The starting design is an antibody Fv paired with a transposase from Bacillota, possibly just one domain of it. The model cannot place this Fv on the target with confidence, so there is no interface to inspect yet. All structures and binding outcomes here are computed, and none is a laboratory measurement.

Target sequence: MAKYSPEFKLHVVNEYLQGTLGYRLLAKKYQMSSPSPIKDWVRQYDQNGKSGLEPKENQGYTGEFKLNVLNSMKAPGASYSQTAIHFGISETGTIANWNAILLKEGGRGII

Starting Fv: VH: EVQLQQSGPELVKPGASVKISCKASGYSFTLHNINWMKQSPEKSLEWIGEIGPRDDTRTDNQKFKAKATLTVDKSSSTAYMQLKSLTSEDSAVYYCARGEFGYWGQGTSVTVSS VL: DIVLTQSPASLAVSLGQRATISCRASESLLDGYIELLQWYQQKPGQPPKVLIYAADELQSGVPARFSGSGSGTDFSLNIHPVEEDDIAMYFCQQILTKPYTFGGGTKLEIK

Structure prediction before any mutation:
């Protein structure tokens, strides 16, 4: 679904930040049809660091907020649906995804 | 618009030091390195080095490593180059330029006279 | 260090004619799909002004009578038709490998 991997975006952003090549030259170097995606990636990285280059479903929430949501799931009888309603999250799939990442990568993966 | 405004001309004695400033405006200062160049009176151009304002990373032309010190002040969006132990061979116009060399400062003339 | 050799050192051209300036590099300047050579114009008392990026890309605001060509180690700047405003020094620069280096310059005069 995503046209460019987070790893490729980070590579290009890091090359941009070394300061030698501008957006147009980088687009040409990597055979991109437009420099616009690179401009967006640099802005996203400047605002949010590496996490700003991740898929959208993992953006828009702080790591602290995500961990608070997941900690509430430890209560007996907790459900993704009830938790989503409690925290004002529109889709229960979002919390399920955070929980899967927590189990695989620990708290570092959530942040 | 992107601008790089350099400090004014310097007339100095041999052995002295001078610090040239390059104030940037019109862009996000931390997103672009600053390069420094020397242009001798006979118009030859030499790259002195670069400095990254985000992490202060320097890369120096070995020829100028002992002569020039590059620094930045992020809070004022200003890059600096200090030239030390000046001799007549250091008399030149010095330029700053943004990383891709599309934008140059107006130049700073340094004249070393005895 | 990459050495850039410009020729000629001085060039006198009639108004309306073609001026061609050569820049030869001691090593290939190719990086991926781009040639990392730039051309500059410098008038007395002014900083260098970039004319051409990536060997053949015209800088925004530069008249179309300026053009660049070449690849690998051999590059040319072409000015046609030459106008009085073109009296200046011209430099090539490589930005492939640090230390970045410049050609020795070419003085363009009107005869």
């Amino acid at each position: 679904m995503a046209k460019y991997s987070p790893e490729f975006k980070l590579h290009v952003v890091n090359e941009y930040l070394q300061g030698t090549l501008g957006y147009r030259l980088l687009a040409k170097k990597y055979q991109m049809s437009s420099p616009s995606p690179i401009k967006d990636w640099v802005r996203q990285y400047d605002q949010n660091g590496k996490s700003g280059l991740e898929p959208k479903e993992n953006q828009g929430y702080t790591g602290e907020f995500k961990l608070n949501v997941l900690n509430s799931m430890k209560a007996p009888g907790a459900s993704y649906s009830q938790t989503a309603i409690h925290f004002g999250i529109s889709e229960t799939g979002t919390i399920a995804n955070w929980n899967a990442i927590l189990l695989k990568e620990g708290g570092r993966g959530i942040i | 618009e992107v601008q790089l405004q350099q400090s004014g001309p310097e007339l100095v004695k041999p052995g002295a030091s001078v610090k040239i400033s390059c104030k940037a405006s019109g862009y996000s200062f931390t997103l672009h390195n600053i390069n420094w160049m020397k242009q001798s009176p006979e118009k030859s151009l030499e790259w002195i080095g670069e400095i990254g304002p985000r992490d202060d990373t320097r890369t120096d032309n070995q020829k100028f490593k002992a002569k020039a010190t590059l620094t930045v002040d992020k809070s004022s969006s200003t890059a600096y180059m200090q030239l030390k132990s000046l001799t007549s061979e250091d008399s030149a116009v010095y330029y700053c330029a943004r990383g891709e060399f599309g934008y140059w400062g107006q130049g700073t003339s340094v004249t070393v006279s005895s | 260090d990459i050495v850039l050799t410009q020729s000629p050192a001085s060039l006198a051209v009639s108004l309306g004619q073609r001026a061609t300036i050569s820049c030869r590099a001691s090593e290939s300047l190719l990086d991926g799909y781009i040639e990392l050579l730039q051309w500059y114009q410098q008038k007395p008392g002014q900083p260098p002004k970039v004319l051409i990026y990536a060997a053949d890309e015209l800088q925004s605001g530069v008249p179309a009578r300026f053009s660049g060509s070449g690849s690998g180690t051999d590059f040319s700047l072409n000015i046609h038709p030459v106008e009085e405003d073109d009296i200046a020094m011209y430099f090539c620069q490589q930005i492939l490998t640090k230390p970045y280096t410049f050609g020795g310059g070419t003085k363009l005069e009107i005869k």

Binder residues carry HC (heavy chain) or LC (light chain), and unprefixed residues belong to the target. Numbering runs sequentially along each chain and follows no antibody scheme. Each mutant is made from, and compared with, the best design so far, called the parent.

## Mutant 1: LC Ile34Leu and LC Ala54Ser

This mutant probably binds about as strongly as the parent. The changes rearrange a hydrophobic side chain in CDR-L1 and add a hydroxyl in CDR-L2. Neither design docks convincingly, so we learn little about either position. The starting design remains the parent.

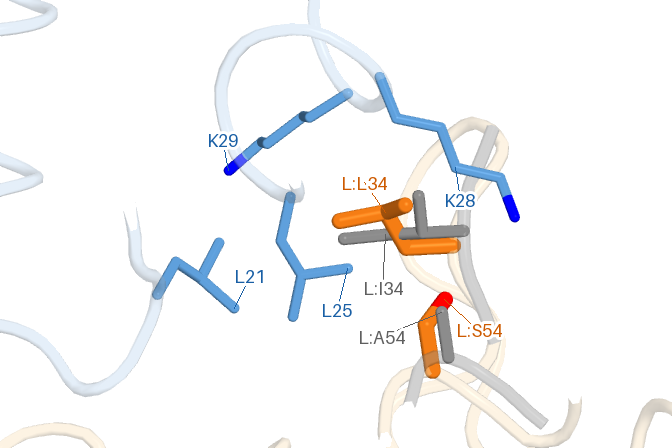
LC Ile34Leu and LC Ala54Ser with Leu21, Leu25, Lys28 and Lys29, showing old side chains in gray, new ones in orange and target residues in blue. Here and below, any dashes link polar atoms that lie close in one sampled model; a bond that most other predictions lack is treated as absent in the text.

## Mutant 2: LC Gly32Leu and LC Tyr33Arg

With these CDR-L1 changes introduced, predicted affinity rises sharply, and a defined pose appears. LC Leu32 rests against Lys29. LC Arg33 touches Lys29 and Gln31, hydrogen bonding to the backbone of the first and also to the second.

Leucine offers a nonpolar surface for lysine's long hydrocarbon stem, while arginine has the reach and donors to engage a backbone carbonyl. Either could matter, and the credit cannot be divided. Both are carried into the new parent.

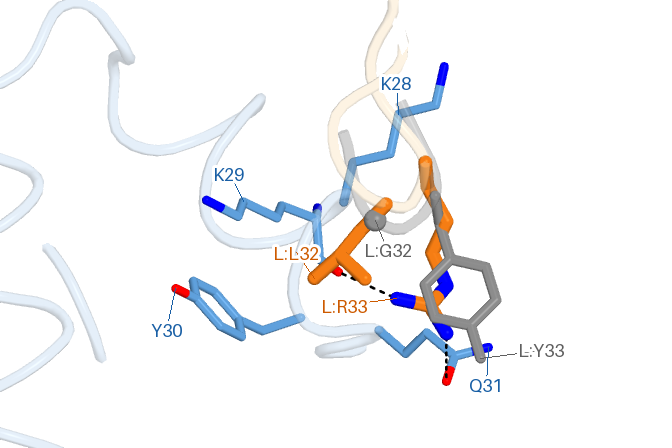
LC Gly32Leu and LC Tyr33Arg with target residues Lys28, Lys29, Tyr30 and Gln31.

## Mutant 3: HC Asn33Asp and HC Arg54Gly

Together, these changes appear to compromise predicted binding severely. In the parent, HC Asn33 of CDR-H1 lies against Gln18 and hydrogen bonds to its backbone. HC Arg54 of CDR-H2 leans on Tyr45 and forms a salt bridge with Asp46.

The mutant has no reliable pose. Aspartate lacks asparagine's amide donor, and glycine supplies neither charge nor bulk, so either loss could be responsible. The parent stays.

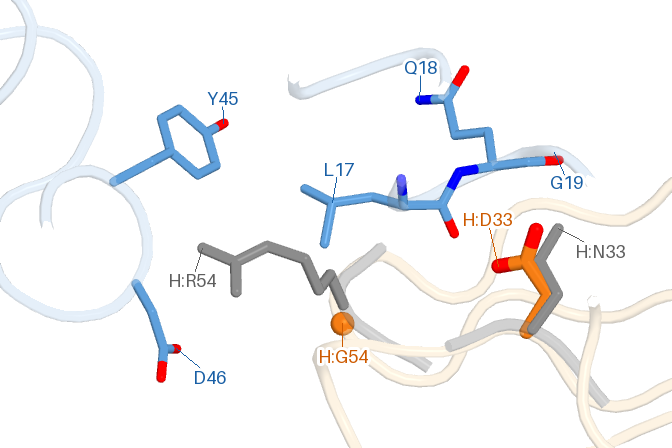
HC Asn33Asp and HC Arg54Gly laid onto the parent's pose, with Leu17, Gln18, Gly19, Tyr45 and Asp46.

## Mutant 4: HC His32Phe and LC Ile34Val

As for this pair, the model has it binding much more loosely. HC His32 in CDR-H1 hydrogen bonds to Tyr16, whereas HC Phe32 sits against Tyr23 in a shifted pose. LC Val34 keeps isoleucine's contacts with Lys28 and Lys29.

HC Leu31 loses Leu17 and Asp46, and HC Phe101 loses Thr20. New light-chain contacts with Leu21, Arg24 and Lys28 evidently do not compensate. The lost hydrogen bond is a suspect, though this mutant cannot separate the changes. Neither is kept.

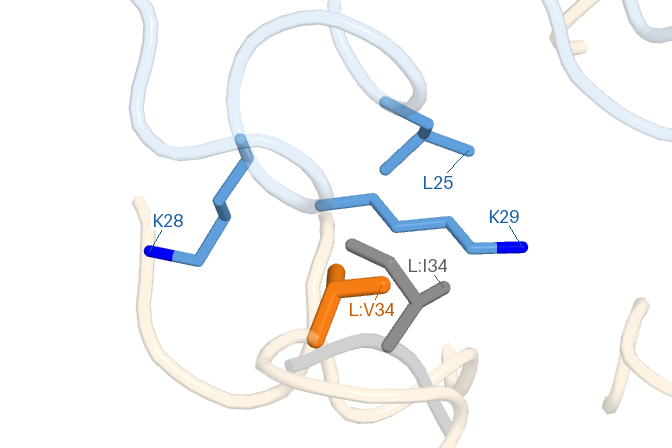
LC Ile34Val with target residues Leu25, Lys28 and Lys29.

## Mutant 5: LC Ile95Ser

Here's what LC Ile95Ser does: it leaves predicted affinity about unchanged. Both side chains touch Thr20 from CDR-L3, and LC Leu36 picks up contact with Leu21. A small polar residue serves about as well, which suggests that isoleucine's bulk is dispensable here. With no clear gain, the parent stays.

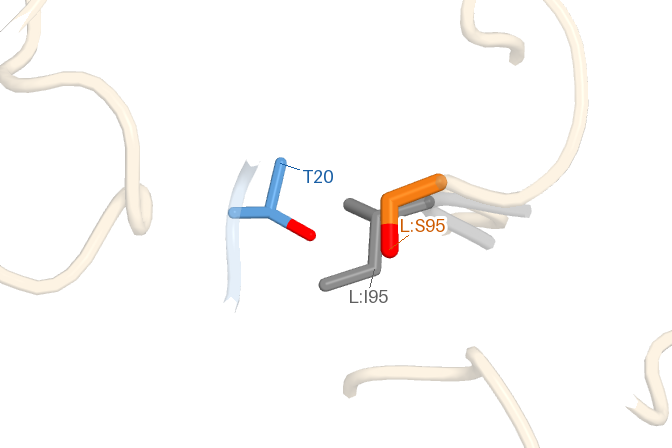
LC Ile95Ser beside target Thr20.

## Mutant 6: HC His32Tyr

For HC His32Tyr, computed binding deteriorates greatly relative to the parent. The hydrogen bond from histidine to Tyr16 gives way to contact with Tyr23 and a hydrogen bond to Lys39, and the pose shifts.

The HC Leu31 backbone now bonds to Tyr16, HC Arg54 gains packing against Asp46, and HC Glu100 meets Gly22. But HC Leu31 again leaves Leu17 and Asp46, and HC Phe101 leaves Thr20. Tyrosine can hydrogen bond, but it is probably too long to do so from histidine's place. The change is dropped.

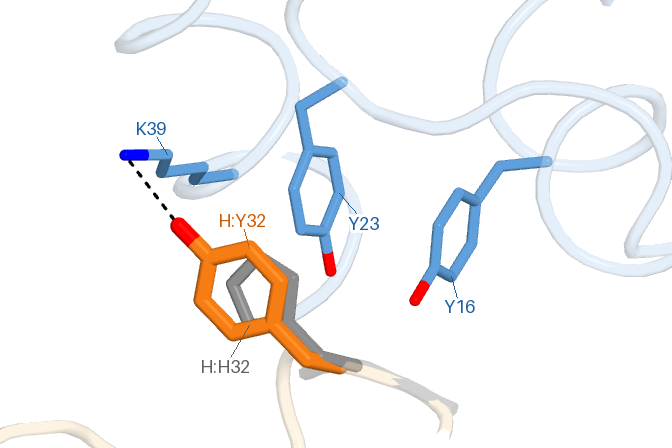
HC His32Tyr with Tyr16, Tyr23 and Lys39, the parent laid onto the mutant's pose.

## Mutant 7: HC Gly99Asp and LC Glu57Phe

This mutant probably binds far less strongly. HC Gly99 in CDR-H3 only grazes Gly19 and Thr20, while LC Glu57 in CDR-L2 forms salt bridges with Arg24 and Lys28.

After the changes, the model finds no dependable placement. Phenylalanine cannot pair with those positive charges, and aspartate may crowd a spot that had no side chain. Their effects cannot be separated, and both are discarded.

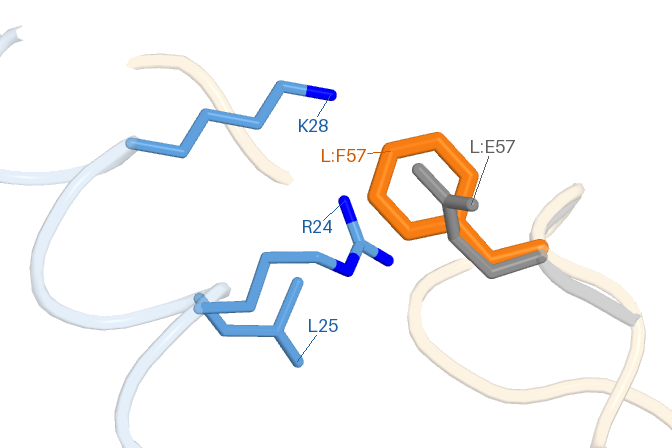
LC Glu57Phe laid onto the parent's pose, with Arg24, Leu25 and Lys28.

## Mutant 8: HC His32Phe

With HC His32Phe introduced alone, predicted affinity falls steeply. The ring touches Tyr16 but cannot hydrogen bond to it, and the same HC Leu31 and HC Phe101 contacts disappear.

This change is therefore enough to explain mutant 4, leaving the effect of LC Val34 unknown. Taken with the tyrosine result, it suggests that the site wants histidine's combination of compact size and polar ring nitrogens. HC His32 stays.

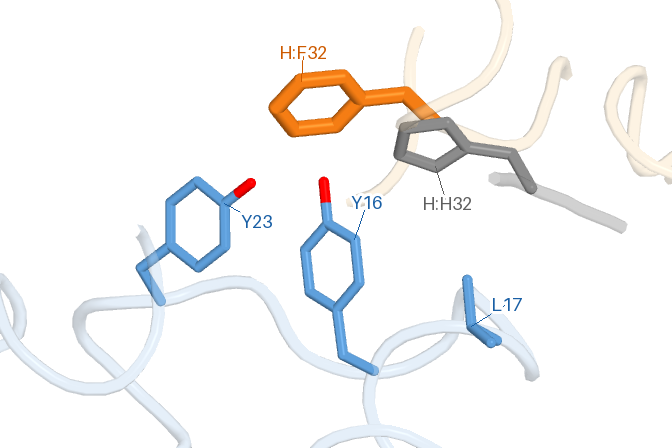
HC His32Phe with target residues Tyr16, Leu17 and Tyr23.

## Mutant 9: LC Ile34Glu and LC Ile95His

In the model, these changes appear to weaken binding drastically. The parent's LC Ile34 lies against Lys28 and Lys29, and LC Ile95 against Thr20. The mutant has no trustworthy pose.

Glutamate near lysines looks attractive, but isoleucine may be covering their nonpolar stems, a job a carboxylate does poorly. Histidine could also fit badly beside Thr20, even though serine is tolerated. Neither change is kept.

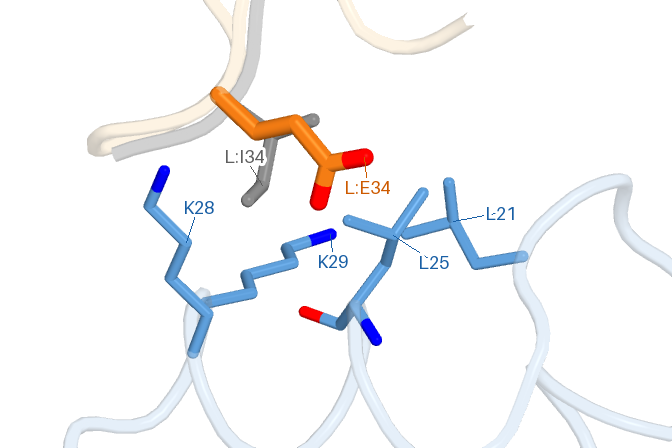
LC Ile34Glu laid onto the parent's pose, with Leu21, Leu25, Lys28 and Lys29.

## Mutant 10: LC Ile34Arg and LC Ile95Val

As for these changes, the Fv is predicted to hold the target far more loosely. No clear pose survives to show what replaces the isoleucine contacts with Lys28, Lys29 and Thr20.

Arginine is the likelier culprit, since it brings bulk and positive charge up to the lysines, while valine is a mild change at a position that accepts serine. That remains an inference. The parent stays.

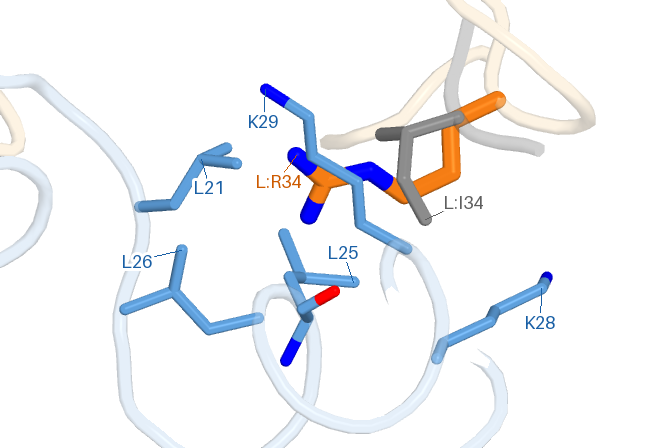
LC Ile34Arg laid onto the parent's pose, with Leu21, Leu25, Leu26, Lys28 and Lys29.

## Mutant 11: LC Glu57Ser

Here's what LC Glu57Ser does: it lowers predicted affinity substantially. The salt bridges with Arg24 and Lys28 vanish, and serine makes no consistent target contact. HC Phe101 also loses Thr20.

This single change supports the idea that the basic patch needs an acidic partner long enough to reach it, which also fits mutant 7. LC Glu57 stays.

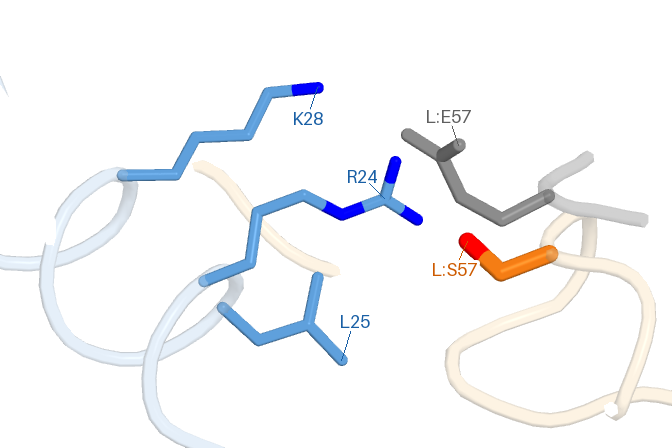
LC Glu57Ser with target residues Arg24, Leu25 and Lys28.

## Mutant 12: HC Phe101Leu

For HC Phe101Leu, modelled binding plainly deteriorates. Both residues touch Thr20 from CDR-H3, so the contacts do not explain the drop. The broad ring may fill the space better or support the loop's shape. Phenylalanine is retained.

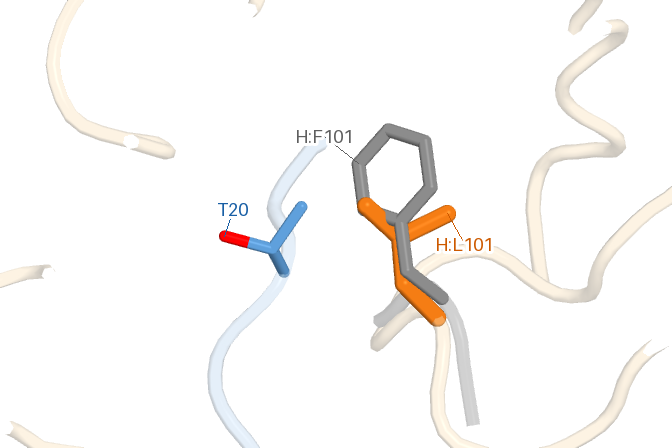
HC Phe101Leu beside target Thr20.

## Mutant 13: HC Glu100Leu

The HC Glu100Leu mutant probably binds much less strongly. Glutamate only brushes Thr20, whereas leucine lies along Gly19, Thr20, Leu21 and Gly22, with a backbone-to-backbone hydrogen bond to Gly19.

Elsewhere, HC Phe101 loses Thr20, LC Arg33 loses its packing against Lys29, and LC Glu57 loses its salt bridge with Lys28. A closer fit at this spot in CDR-H3 seems to come at the expense of the wider interface. The change is dropped.

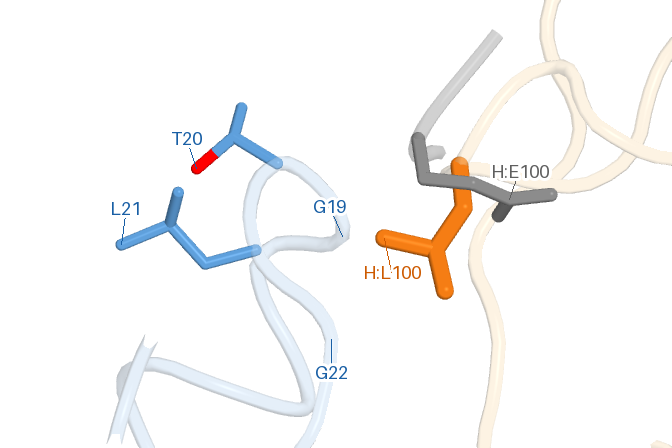
HC Glu100Leu with target residues Gly19, Thr20, Leu21 and Gly22.

## Mutant 14: LC Leu36Tyr

With LC Leu36Tyr introduced, predicted affinity clearly rises. At this CDR-L1 position, leucine hardly reaches Leu21, while tyrosine settles against it and hydrogen bonds to Lys29. LC Ile34 gains contact with Leu21 too.

LC Asp31 and LC Arg33 give up packing against Lys29, but LC Asp31 also escapes the like charge of Glu15. Tyrosine's ring and hydroxyl seem well matched to a hydrophobic patch with a polar rim. This mutant becomes the parent.

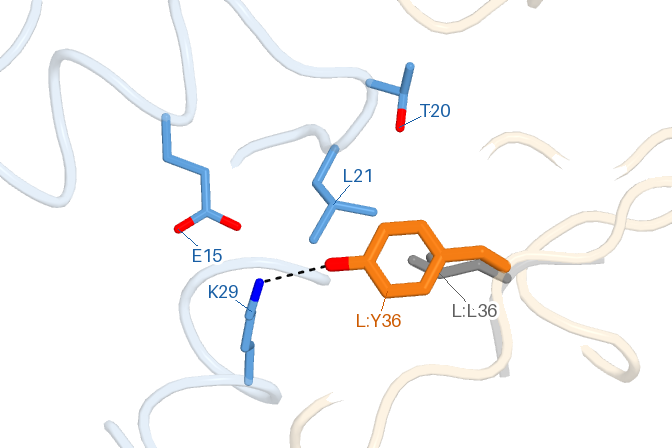
LC Leu36Tyr with target residues Glu15, Thr20, Leu21 and Lys29.

## Mutant 15: LC Tyr100Arg

LC Tyr100Arg appears to compromise predicted binding, by a clear margin. The CDR-L3 tyrosine rests against Thr20, which arginine scarcely touches. HC Glu100 gains a backbone hydrogen bond with Gly19, but HC Asn33 loses its bond to the Gln18 backbone. A flexible, charged chain probably covers threonine less well than a flat ring. The parent stays.

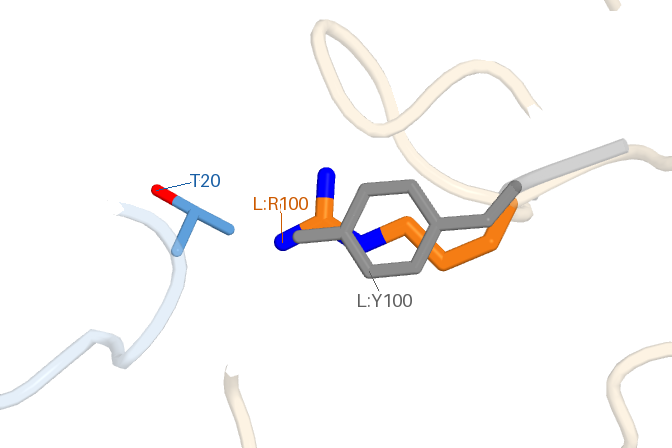
LC Tyr100Arg beside target Thr20.

## Mutant 16: HC His32Met and LC Ile34Glu

As for this pair, computed binding is far looser. In the parent, HC His32 both touches and hydrogen bonds to Tyr16, and LC Ile34 nestles among Leu21, Leu25, Lys28 and Lys29.

The mutant cannot be placed reliably. Methionine is a poor hydrogen-bond partner, and glutamate puts a charge against leucines, so either could be at fault. Neither is kept.

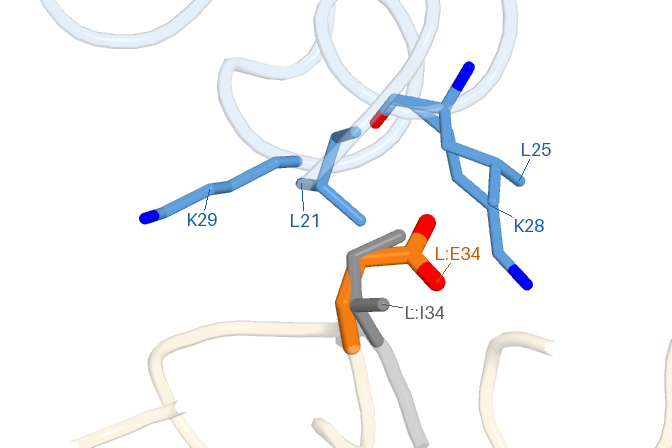
LC Ile34Glu with target residues Leu21, Leu25, Lys28 and Lys29.

## The best design and what the target wants

The best design is mutant 14, carrying LC Gly32Leu, LC Tyr33Arg and LC Leu36Tyr. It is predicted to bind far better than the start, with moderate confidence in the interface.

Final Fv: VH: EVQLQQSGPELVKPGASVKISCKASGYSFTLHNINWMKQSPEKSLEWIGEIGPRDDTRTDNQKFKAKATLTVDKSSSTAYMQLKSLTSEDSAVYYCARGEFGYWGQGTSVTVSS VL: DIVLTQSPASLAVSLGQRATISCRASESLLDLRIEYLQWYQQKPGQPPKVLIYAADELQSGVPARFSGSGSGTDFSLNIHPVEEDDIAMYFCQQILTKPYTFGGGTKLEIK

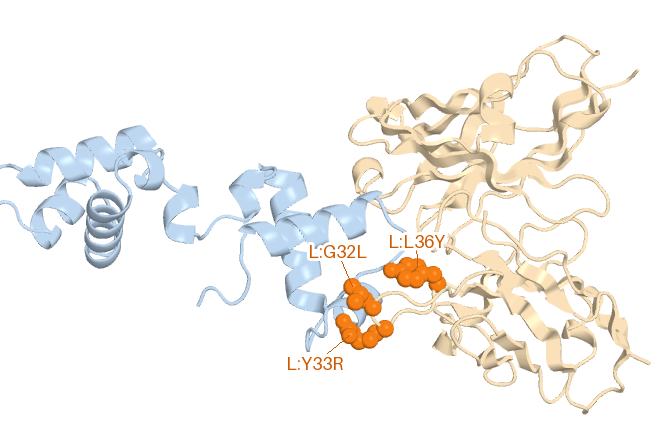
The final complex, with the target in pale blue, the binder in pale orange and side chains that differ from the start as orange spheres.

Along the target's helical face from Arg24 to Lys29 and the adjoining Leu21 and Gln31, the predictions favor nonpolar cover edged with polar partners. LC Leu32 and LC Arg33, supported only as a pair, engage Lys29 and Gln31. LC Ile34 supplies hydrophobic contact, and LC Tyr36 spans Leu21 and Lys29. Acidic residues suit LC Glu57, which pairs with Arg24, and LC Asp31, which pairs with Lys29 but is untested. LC Tyr53 and LC Ala54 also cover Leu25.

At Thr20, the predictions favor aromatic rings at HC Phe101 and LC Tyr100, while LC position 95 accepts isoleucine or serine. Tyr16 prefers the compact, hydrogen-bonding HC His32, with HC Leu31 alongside against Leu17, Val42 and Asp46. HC Asn33's amide at Gln18 and HC Arg54's charge at Asp46 look worth keeping, though they are only changed together.

The predictions argue against larger rings at HC position 32, removing the acid at LC position 57, and leucine at HC position 100. Charge at LC position 34 looks risky too, although it is never tested alone. Above all, they favor new contacts that leave the rest of the interface largely in place.